# An antibody Fv against ribosomal protein bS16

The target was small ribosomal subunit protein bS16 from Candidatus Desantisbacteria.

Target sequence: MLKIRLRRVGGKNKPCYQLVLCDSRVSVRGKIIEKMGNFNPKLDPPLIGIKRERIDYWVKKGAKFSDRVESLLKKTSETTTGGLNEVAG

Starting Fv, with each chain numbered sequentially: VH: QVQLQQSGAEVKKPGESLKISCEASGYIFTDYFIGWVRQMPGKGLEWMGIIYPANSVTRYSPPFQGQVTITADRSITTAYLEWSSLKASDTAMYYCARYSERKKKGYDDPWGQGTLVTVSS VL: DIQMTQSPDSLAVSLGERATINCESSQTLKGFLGVDHPPAWYQQKPGQPPKLLISWNNNRASGVPDRFSGSGSGTSFTLTISSLQAEDVAVYYCQQTYSLPLTFGQGTRLEIK

A model of the two together, with the target as the first chain:
Amino acid sequence: MLKIRLRRVGGKNKPCYQLVLCDSRVSVRGKIIEKMGNFNPKLDPPLIGIKRERIDYWVKKGAKFSDRVESLLKKTSETTTGGLNEVAG
Amino acid sequence: QVQLQQSGAEVKKPGESLKISCEASGYIFTDYFIGWVRQMPGKGLEWMGIIYPANSVTRYSPPFQGQVTITADRSITTAYLEWSSLKASDTAMYYCARYSERKKKGYDDPWGQGTLVTVSS
Amino acid sequence: DIQMTQSPDSLAVSLGERATINCESSQTLKGFLGVDHPPAWYQQKPGQPPKLLISWNNNRASGVPDRFSGSGSGTSFTLTISSLQAEDVAVYYCQQTYSLPLTFGQGTRLEIK
């Protein structure tokens, strides 16, 4: 099953994540099909470089959001729905 | 106070190069976007492109891709719009404007005062 | 690319009356999870640079009177001036920032009837 989830890429005391498409049967550190954004909880906005059209494409193909991603997208909707977010990423 | 101060009016000939400036003050330069807007005499507003100074990423409207270059210098909080070879059709008023992605009450995203560019033989 | 079409191209409104300016996008400005990203509205008086009036439908820029408001969703958006004053004579522009390239409407000229 295709899933859009967060993958940690930061080191100790650097909580940085990527928003990625992967197969849910593979570990979160396994093969990434596509990277679609960045998340840093210490930033405002914390989600940047969100590739909206790529997310829409994969959702149409049956990809699901993880619970954490869905909650995060809802919290940050004003900063993640605009074209300027793509320039920031 | 937040301000964008543009360089002065220019009178040029076709084929000459030009770089106009937009100096920002009163805010953290790397937190916001700077866009460039053309207004031809008696016409409406045309979005030319944008830069995010924090990462120097630029994006252009298709008619301007390859026609102009947008840059920024973080050390002097200044954005630039540059032509390598001006055309008479580049005669216009050019504005810089600050853009933000965030909804903020009472927020003022300023425009520069404009730079009139006149290109004639 | 998203086209922004304003209507009317010009209008004349009596002092104290309501002015309504419409802006329509060629594509929805509503993203995934159904979140709107409405256009910004700008005012340009003769001989002056444009000035931001409204973002996010009803987030008024600093110093903008409360007679200015925006509304709309999807593809249809409206700037309303509830009681027109003489200083409101200007050209008004919408601009979508939902998708690159950013695009302005063609402008609406507002005059006193």
């Amino acid at each position: 099953m295709l899933k859009i989830r967060l993958r940690r890429v930061g080191g100790k005391n650097k909580p940085c994540y990527q928003l990625v498409l992967c197969d849910s049967r593979v570990s979160v550190r396994g093969k990434i099909i596509e990277k679609m954004g960045n998340f840093n909880p210490k930033l405002d906005p914390p989600l940047i470089g969100i590739k909206r059209e790529r997310i829409d494409y994969w959702v149409k193909k049956g990809a699901k959001f993880s619970d954490r991603v869905e909650s995060l997208l809802k919290k940050t909707s004003e900063t993640t729905t605009g074209g300027l977010n793509e320039v920031a990423g | 106070q937040v301000q964008l101060q543009q360089s002065g009016a220019e009178v040029k000939k076709p084929g000459e190069s030009l770089k106009i400036s937009c100096e920002a003050s009163g805010y953290i330069f790397t937190d916001y976007f700077i866009g460039w807007v053309r207004q031809m005499p008696g016409k409406g507003l045309e979005w030319m492109g944008i830069i995010y100074p924090a990462n120097s990423v630029t994006r252009y409207s298709p008619p301007f891709q390859g026609q102009v270059t947008i840059t920024a210098d973080r050390s002097i909080t200044t954005a630039y719009l540059e032509w390598s070879s001006l055309k008479a059709s580049d005669t216009a008023m050019y504005y810089c404007a600050r853009y933000s992605e965030r909804k903020k009450k009472g927020y003022d995203d300023p425009w520069g005062q404009g730079t009139l560019v006149t290109v004639s033989s | 690319d998203i086209q922004m079409t304003q209507s009317p191209d010009s209008l004349a409104v009596s002092l104290g009356e309501r002015a309504t300016i419409n802006c329509e996008s060629s594509q929805t400005l509503k993203g995934f999870l159904g979140v709107d990203h409405p256009p910004a509205w700008y005012q340009q008086k003769p001989g002056q640079p444009p000035k931001l009036l409204i973002s996010w439908n009803n987030n008024r820029a600093s110093g903008v009177p409360d007679r200015f408001s925006g509304s709309g969703s999807g593809t249809s958006f409206t700037l309303t001036i509830s009681s027109l004053q003489a200083e409101d004579v200007a050209v008004y522009y919408c601009q979508q920032t939902y998708s690159l390239p950013l695009t302005f409407g063609q402008g609406t000229r507002l005059e006193i009837k």

All structures and changes in binding were predicted by computation, and none was confirmed by measurement.

## The heavy-chain H3 loop and its neighbours

With E to R at heavy-chain position 101 and K to R at 103, predicted affinity stayed put in the first trial. Heavy-chain E101 had lain against target T79, L84 and N85, whereas R101 reached D44, P45 and T81. Position 103 traded contact with target E78 for a backbone hydrogen bond to T79. Gains and losses apparently balanced, and the starting design remained the current lead.

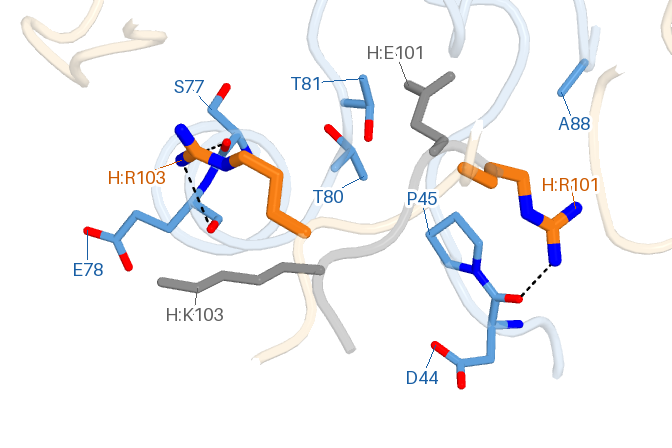
E to R at heavy-chain positions 101 and 103 near target D44, P45 and T81, with old side chains gray, new ones orange and target residues blue. In every panel, a dashed line is a polar contact in that particular model; the text follows the consensus of the predictions, so the two can differ.

The variant with E to Y at heavy-chain position 101 and L to F at light-chain position 102 rose in predicted affinity. The tyrosine kept target T79 and L84 and added P45, though the hydrogen bond to N85 went. The phenylalanine rested on target G83 and L84, where leucine had only grazed L84. Covering this nonpolar patch probably helped, though neither change could be credited alone. Both entered the current lead.

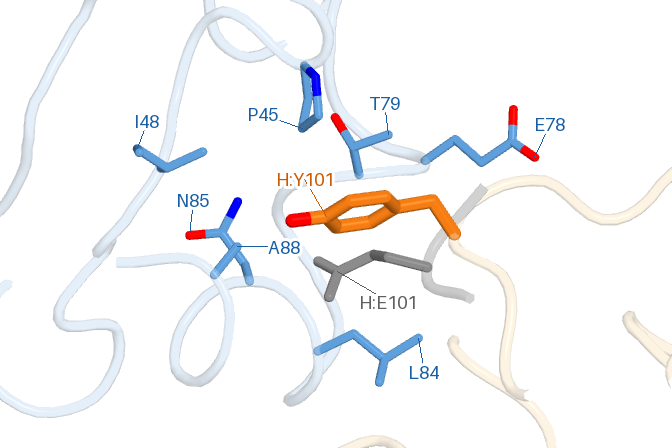
E to Y at heavy-chain position 101, near target P45, T79 and L84.

Changing K to D at heavy-chain position 103 greatly weakened predicted affinity. The lysine had only brushed target E78, yet the variant could not be placed reliably on the target. A negative charge near that glutamate may have been repelled.

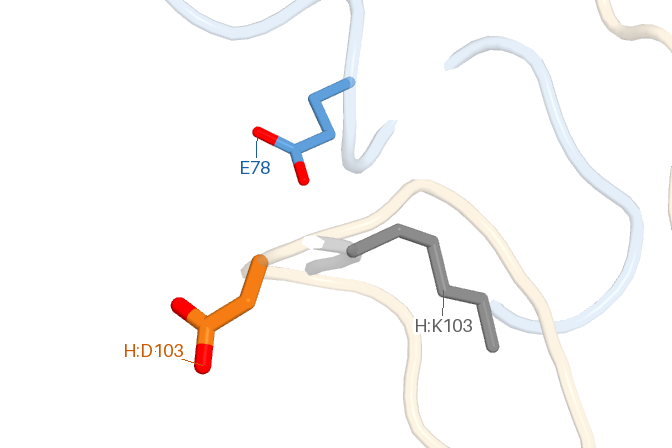
K to D at heavy-chain position 103 near target E78, overlaid on the earlier pose.

Under Y to L at heavy-chain position 101, predicted affinity moved upward. Leucine kept the ring's contacts with target P45, T79 and L84 and added N85, suggesting that a compact hydrophobic group fitted better. Elsewhere, heavy-chain R59 formed a salt bridge with target E86, and light-chain S99 hydrogen-bonded to target R52 and E53. This became the current lead.

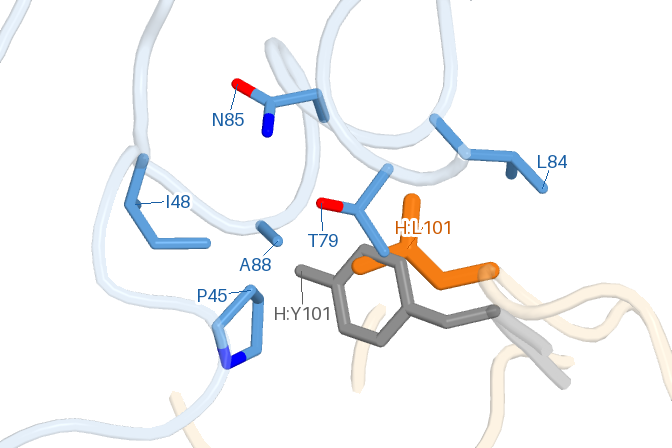
Y to L at heavy-chain position 101, near target P45, T79, L84 and N85.

With Y to Q at heavy-chain position 99 and R to W at 102, affinity was expected to fall sharply. The tyrosine had covered target L84, and the arginine had touched T79 and paired with D44. No dependable binding arrangement emerged, perhaps because hydrophobic cover and a salt bridge were removed together.

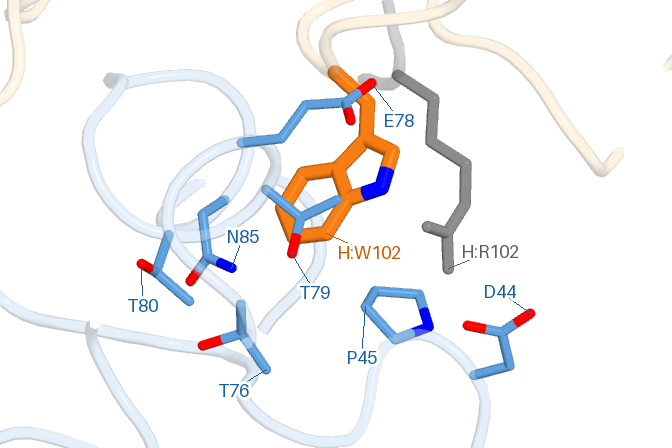
R to W at heavy-chain position 102 near target D44 and T79, overlaid on the earlier pose.

The variant with L to T at heavy-chain position 101 and L to F at light-chain position 33 declined in predicted affinity. Of leucine's partners, the smaller, more polar threonine kept only target L84. The phenylalanine added target F65 and K74 to its position's contacts with E70 and L73. The thinner packing at 101 seemed the likelier cost.

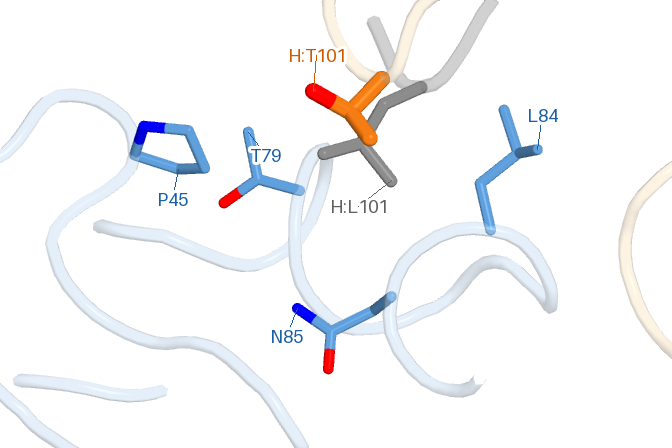
L to T at heavy-chain position 101, near target P45, T79, L84 and N85.

Changing K to T at heavy-chain position 104 left predicted affinity much as it was. The lysine had no lasting target contact and the threonine only skimmed target E78, so little seemed at stake. The current lead kept its lysine.

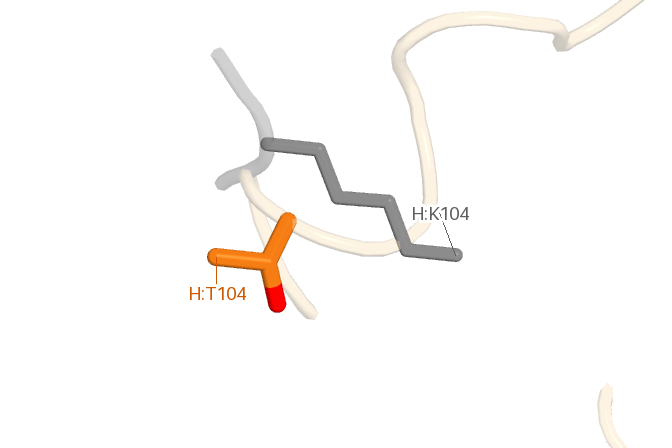
K to T at heavy-chain position 104, with no target residue close enough to draw.

Under Y to F at heavy-chain position 52 and L to Y at 101, predicted affinity moved downward. Either ring at 52 lay against target A88, but tyrosine at 101 gave up target N85. That agreed with the earlier preference for leucine, although the missing hydroxyl at 52 could also have mattered.

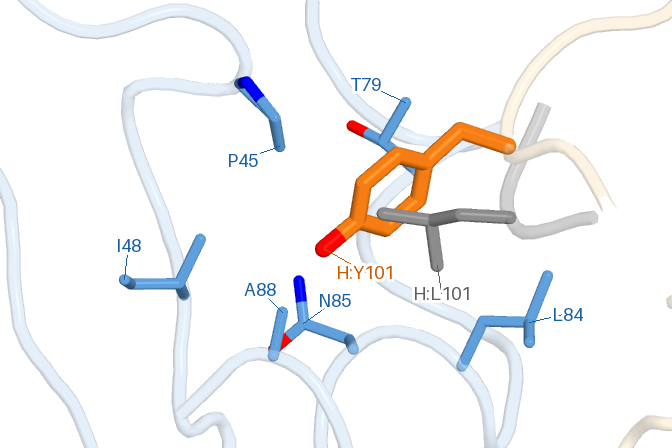
L to Y at heavy-chain position 101, near target P45, T79, L84 and N85.

## The light-chain L1 and L3 loops and their neighbours

With R to G at heavy-chain position 59 and Y to F at light-chain position 98, affinity was expected to drop steeply. The arginine had paired with target E86. The tyrosine had packed against target R52 and T81 and hydrogen-bonded to R52 and the G83 backbone. The variant had no trustworthy modelled complex, leaving it unclear which change was responsible.

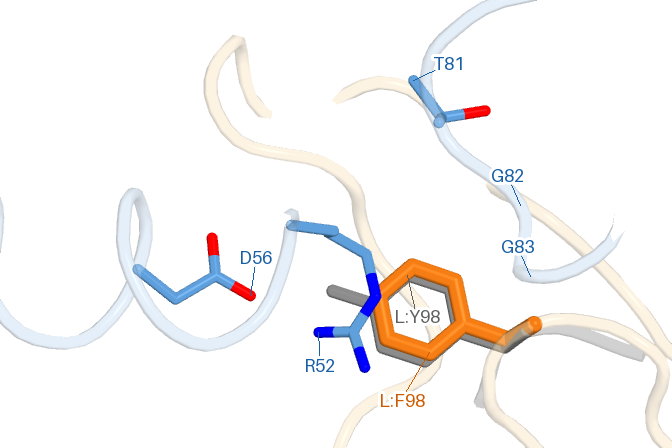
Y to F at light-chain position 98 near target R52, T81 and G83, overlaid on the earlier pose.

The variant with L to A at light-chain position 100 and F to L at 102 decreased in predicted affinity. Alanine no longer reached target V87, and leucine at 102 kept L84 but lost G83. Shrinking both side chains probably left this hydrophobic stretch less well covered.

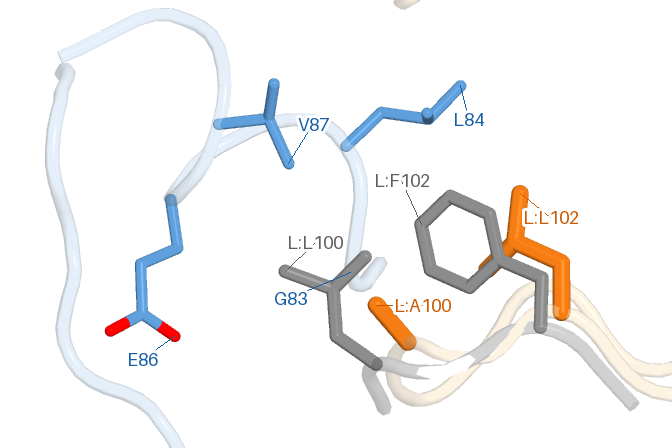
L to A at light-chain position 100 and F to L at 102, near target G83, L84 and V87.

Changing F to H at light-chain position 32 left predicted affinity roughly unchanged. Histidine kept target I55 and F65 but let go of I50, R52 and L73, while light-chain L33 picked up target K74. The contacts did not explain why that loss cost so little. The current lead retained phenylalanine.

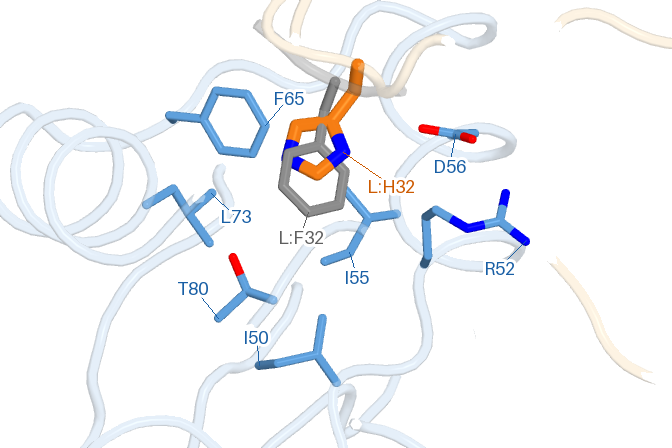
F to H at light-chain position 32, near target I50, R52, I55, F65 and L73.

Under L to F at light-chain position 33 and Y to S at 98, predicted affinity moved upward. The larger ring again added target F65 and K74 to E70 and L73. Serine kept the backbone bond to target G83 but gave up R52 and T81. Heavy-chain S100 gained a backbone hydrogen bond to target T81 and heavy-chain L101 reached target T80, while the salt bridge to E86 disappeared.

Fuller hydrophobic packing and a resettled H3 loop may have outweighed the losses, but neither change was tested alone. Both passed into the current lead.

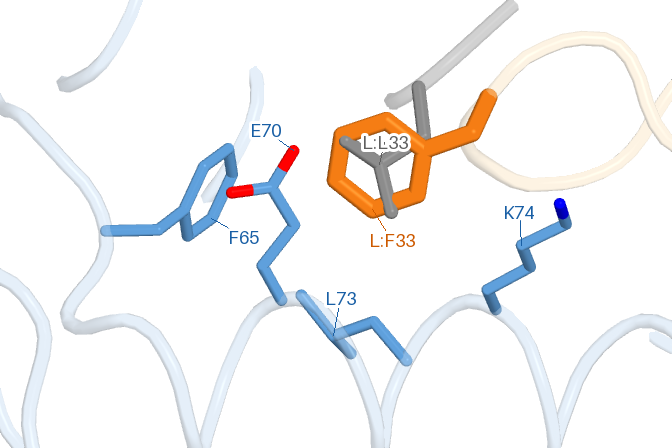
L to F at light-chain position 33, near target F65, E70, L73 and K74.

With G to A at light-chain position 31, affinity was expected to fall a long way. Glycine had scarcely met target R52 and S77, whereas alanine sat against S77. Light-chain W56 lost target T81 and light-chain L100 lost target G83, though light-chain S98 gained a bond to target R52. The added methyl group may have crowded the site or restricted the loop's backbone.

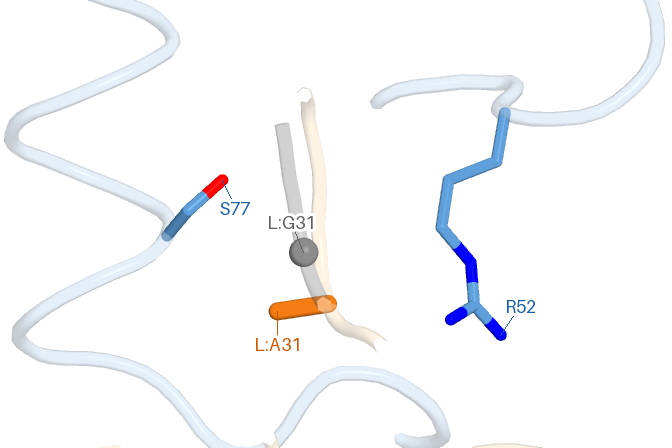
G to A at light-chain position 31, near target R52 and S77.

## The heavy-chain H1 and H3 loops

The variant with Y to H at heavy-chain position 32 and K to R at 103 fell sharply in predicted affinity. Neither residue at 32 held the target steadily. Lysine at 103 had packed against target T79 and bonded to its backbone, but arginine moved to S77. Heavy-chain S100 and L101 each lost a backbone bond to target T81, suggesting a displaced loop.

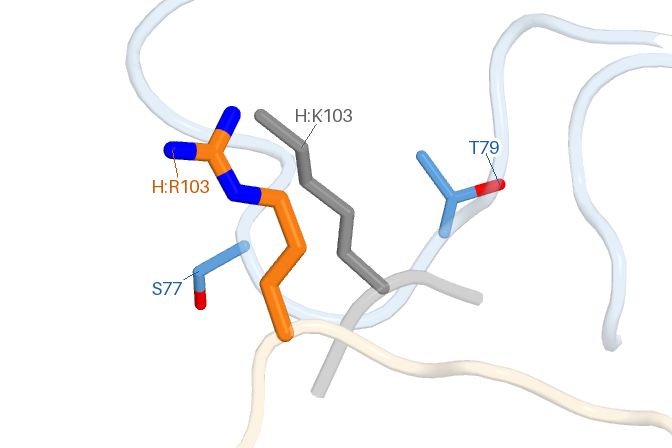
K to R at heavy-chain position 103 near target S77 and T79, with the old binder overlaid on the new pose.

Changing K to R at heavy-chain position 103 alone also greatly weakened predicted affinity. Arginine kept the backbone bond to target T79 but lost the packing, although heavy-chain K104 gained a salt bridge to target D44. These shifts hardly explained so large a drop. Since the first trial had tolerated this arginine, its cost probably depended on the surrounding residues.

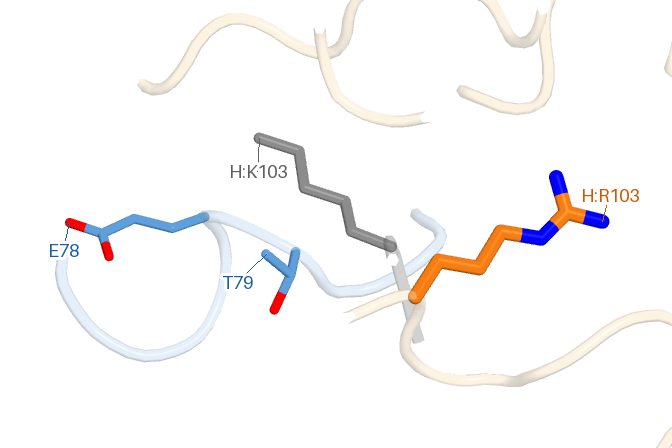
K to R at heavy-chain position 103, near target E78 and T79.

Under F to R at heavy-chain position 33 and L to R at 101, predicted affinity moved far downward. The phenylalanine had covered target L84, V87 and A88. The leucine had packed against P45, T80, L84 and N85 and made backbone bonds to T81. No reliable complex was found, plausibly because two charges now faced a largely nonpolar surface. The first trial had tolerated arginine at 101, casting some suspicion on position 33.

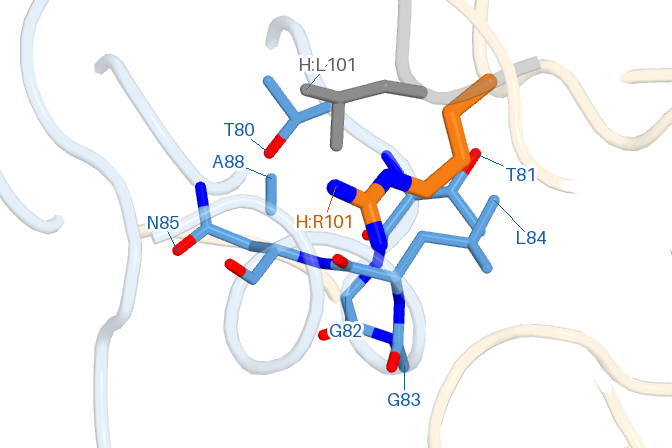
L to R at heavy-chain position 101 near target T81, L84 and N85, overlaid on the earlier pose.

## The whole interface

The best design came from the twelfth trial, carrying heavy-chain L101 and light-chain F33, S98 and F102. It was predicted to bind far better than the start, with a confidently modelled interface.

Final sequence: VH: QVQLQQSGAEVKKPGESLKISCEASGYIFTDYFIGWVRQMPGKGLEWMGIIYPANSVTRYSPPFQGQVTITADRSITTAYLEWSSLKASDTAMYYCARYSLRKKKGYDDPWGQGTLVTVSS VL: DIQMTQSPDSLAVSLGERATINCESSQTLKGFFGVDHPPAWYQQKPGQPPKLLISWNNNRASGVPDRFSGSGSGTSFTLTISSLQAEDVAVYYCQQTSSLPFTFGQGTRLEIK

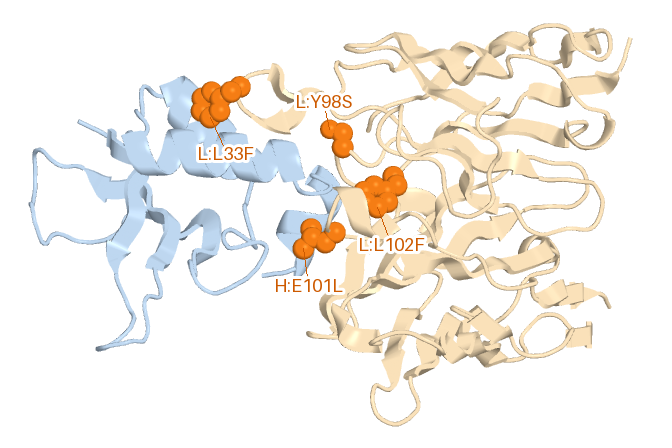
The final complex, with the target pale blue, the binder pale orange and side chains that differ from the start as orange spheres.

The predictions favored hydrophobic cover over two target patches. Around P45 and G83 to A88, the best design used leucine at heavy-chain 101, which outperformed tyrosine, along with heavy-chain F33 and light-chain L100 and F102. Against target I55, F65 and L73, it used rings at light-chain 32 and 33, with histidine tolerated at 32.

Backbone hydrogen bonds held the target's T79 to G83 stretch, through heavy-chain 100, 101 and 103 and light-chain 97 and 98, where a small serine sufficed. Heavy-chain R102 supplied a positive partner for target D44.

The predictions also favored keeping glycine at light-chain 31 and lysine at heavy-chain 103, avoiding aspartate there and, in the final setting, arginine. Judging from paired changes, they argued against shrinking the side chains around target L84 or crowding that patch with charges.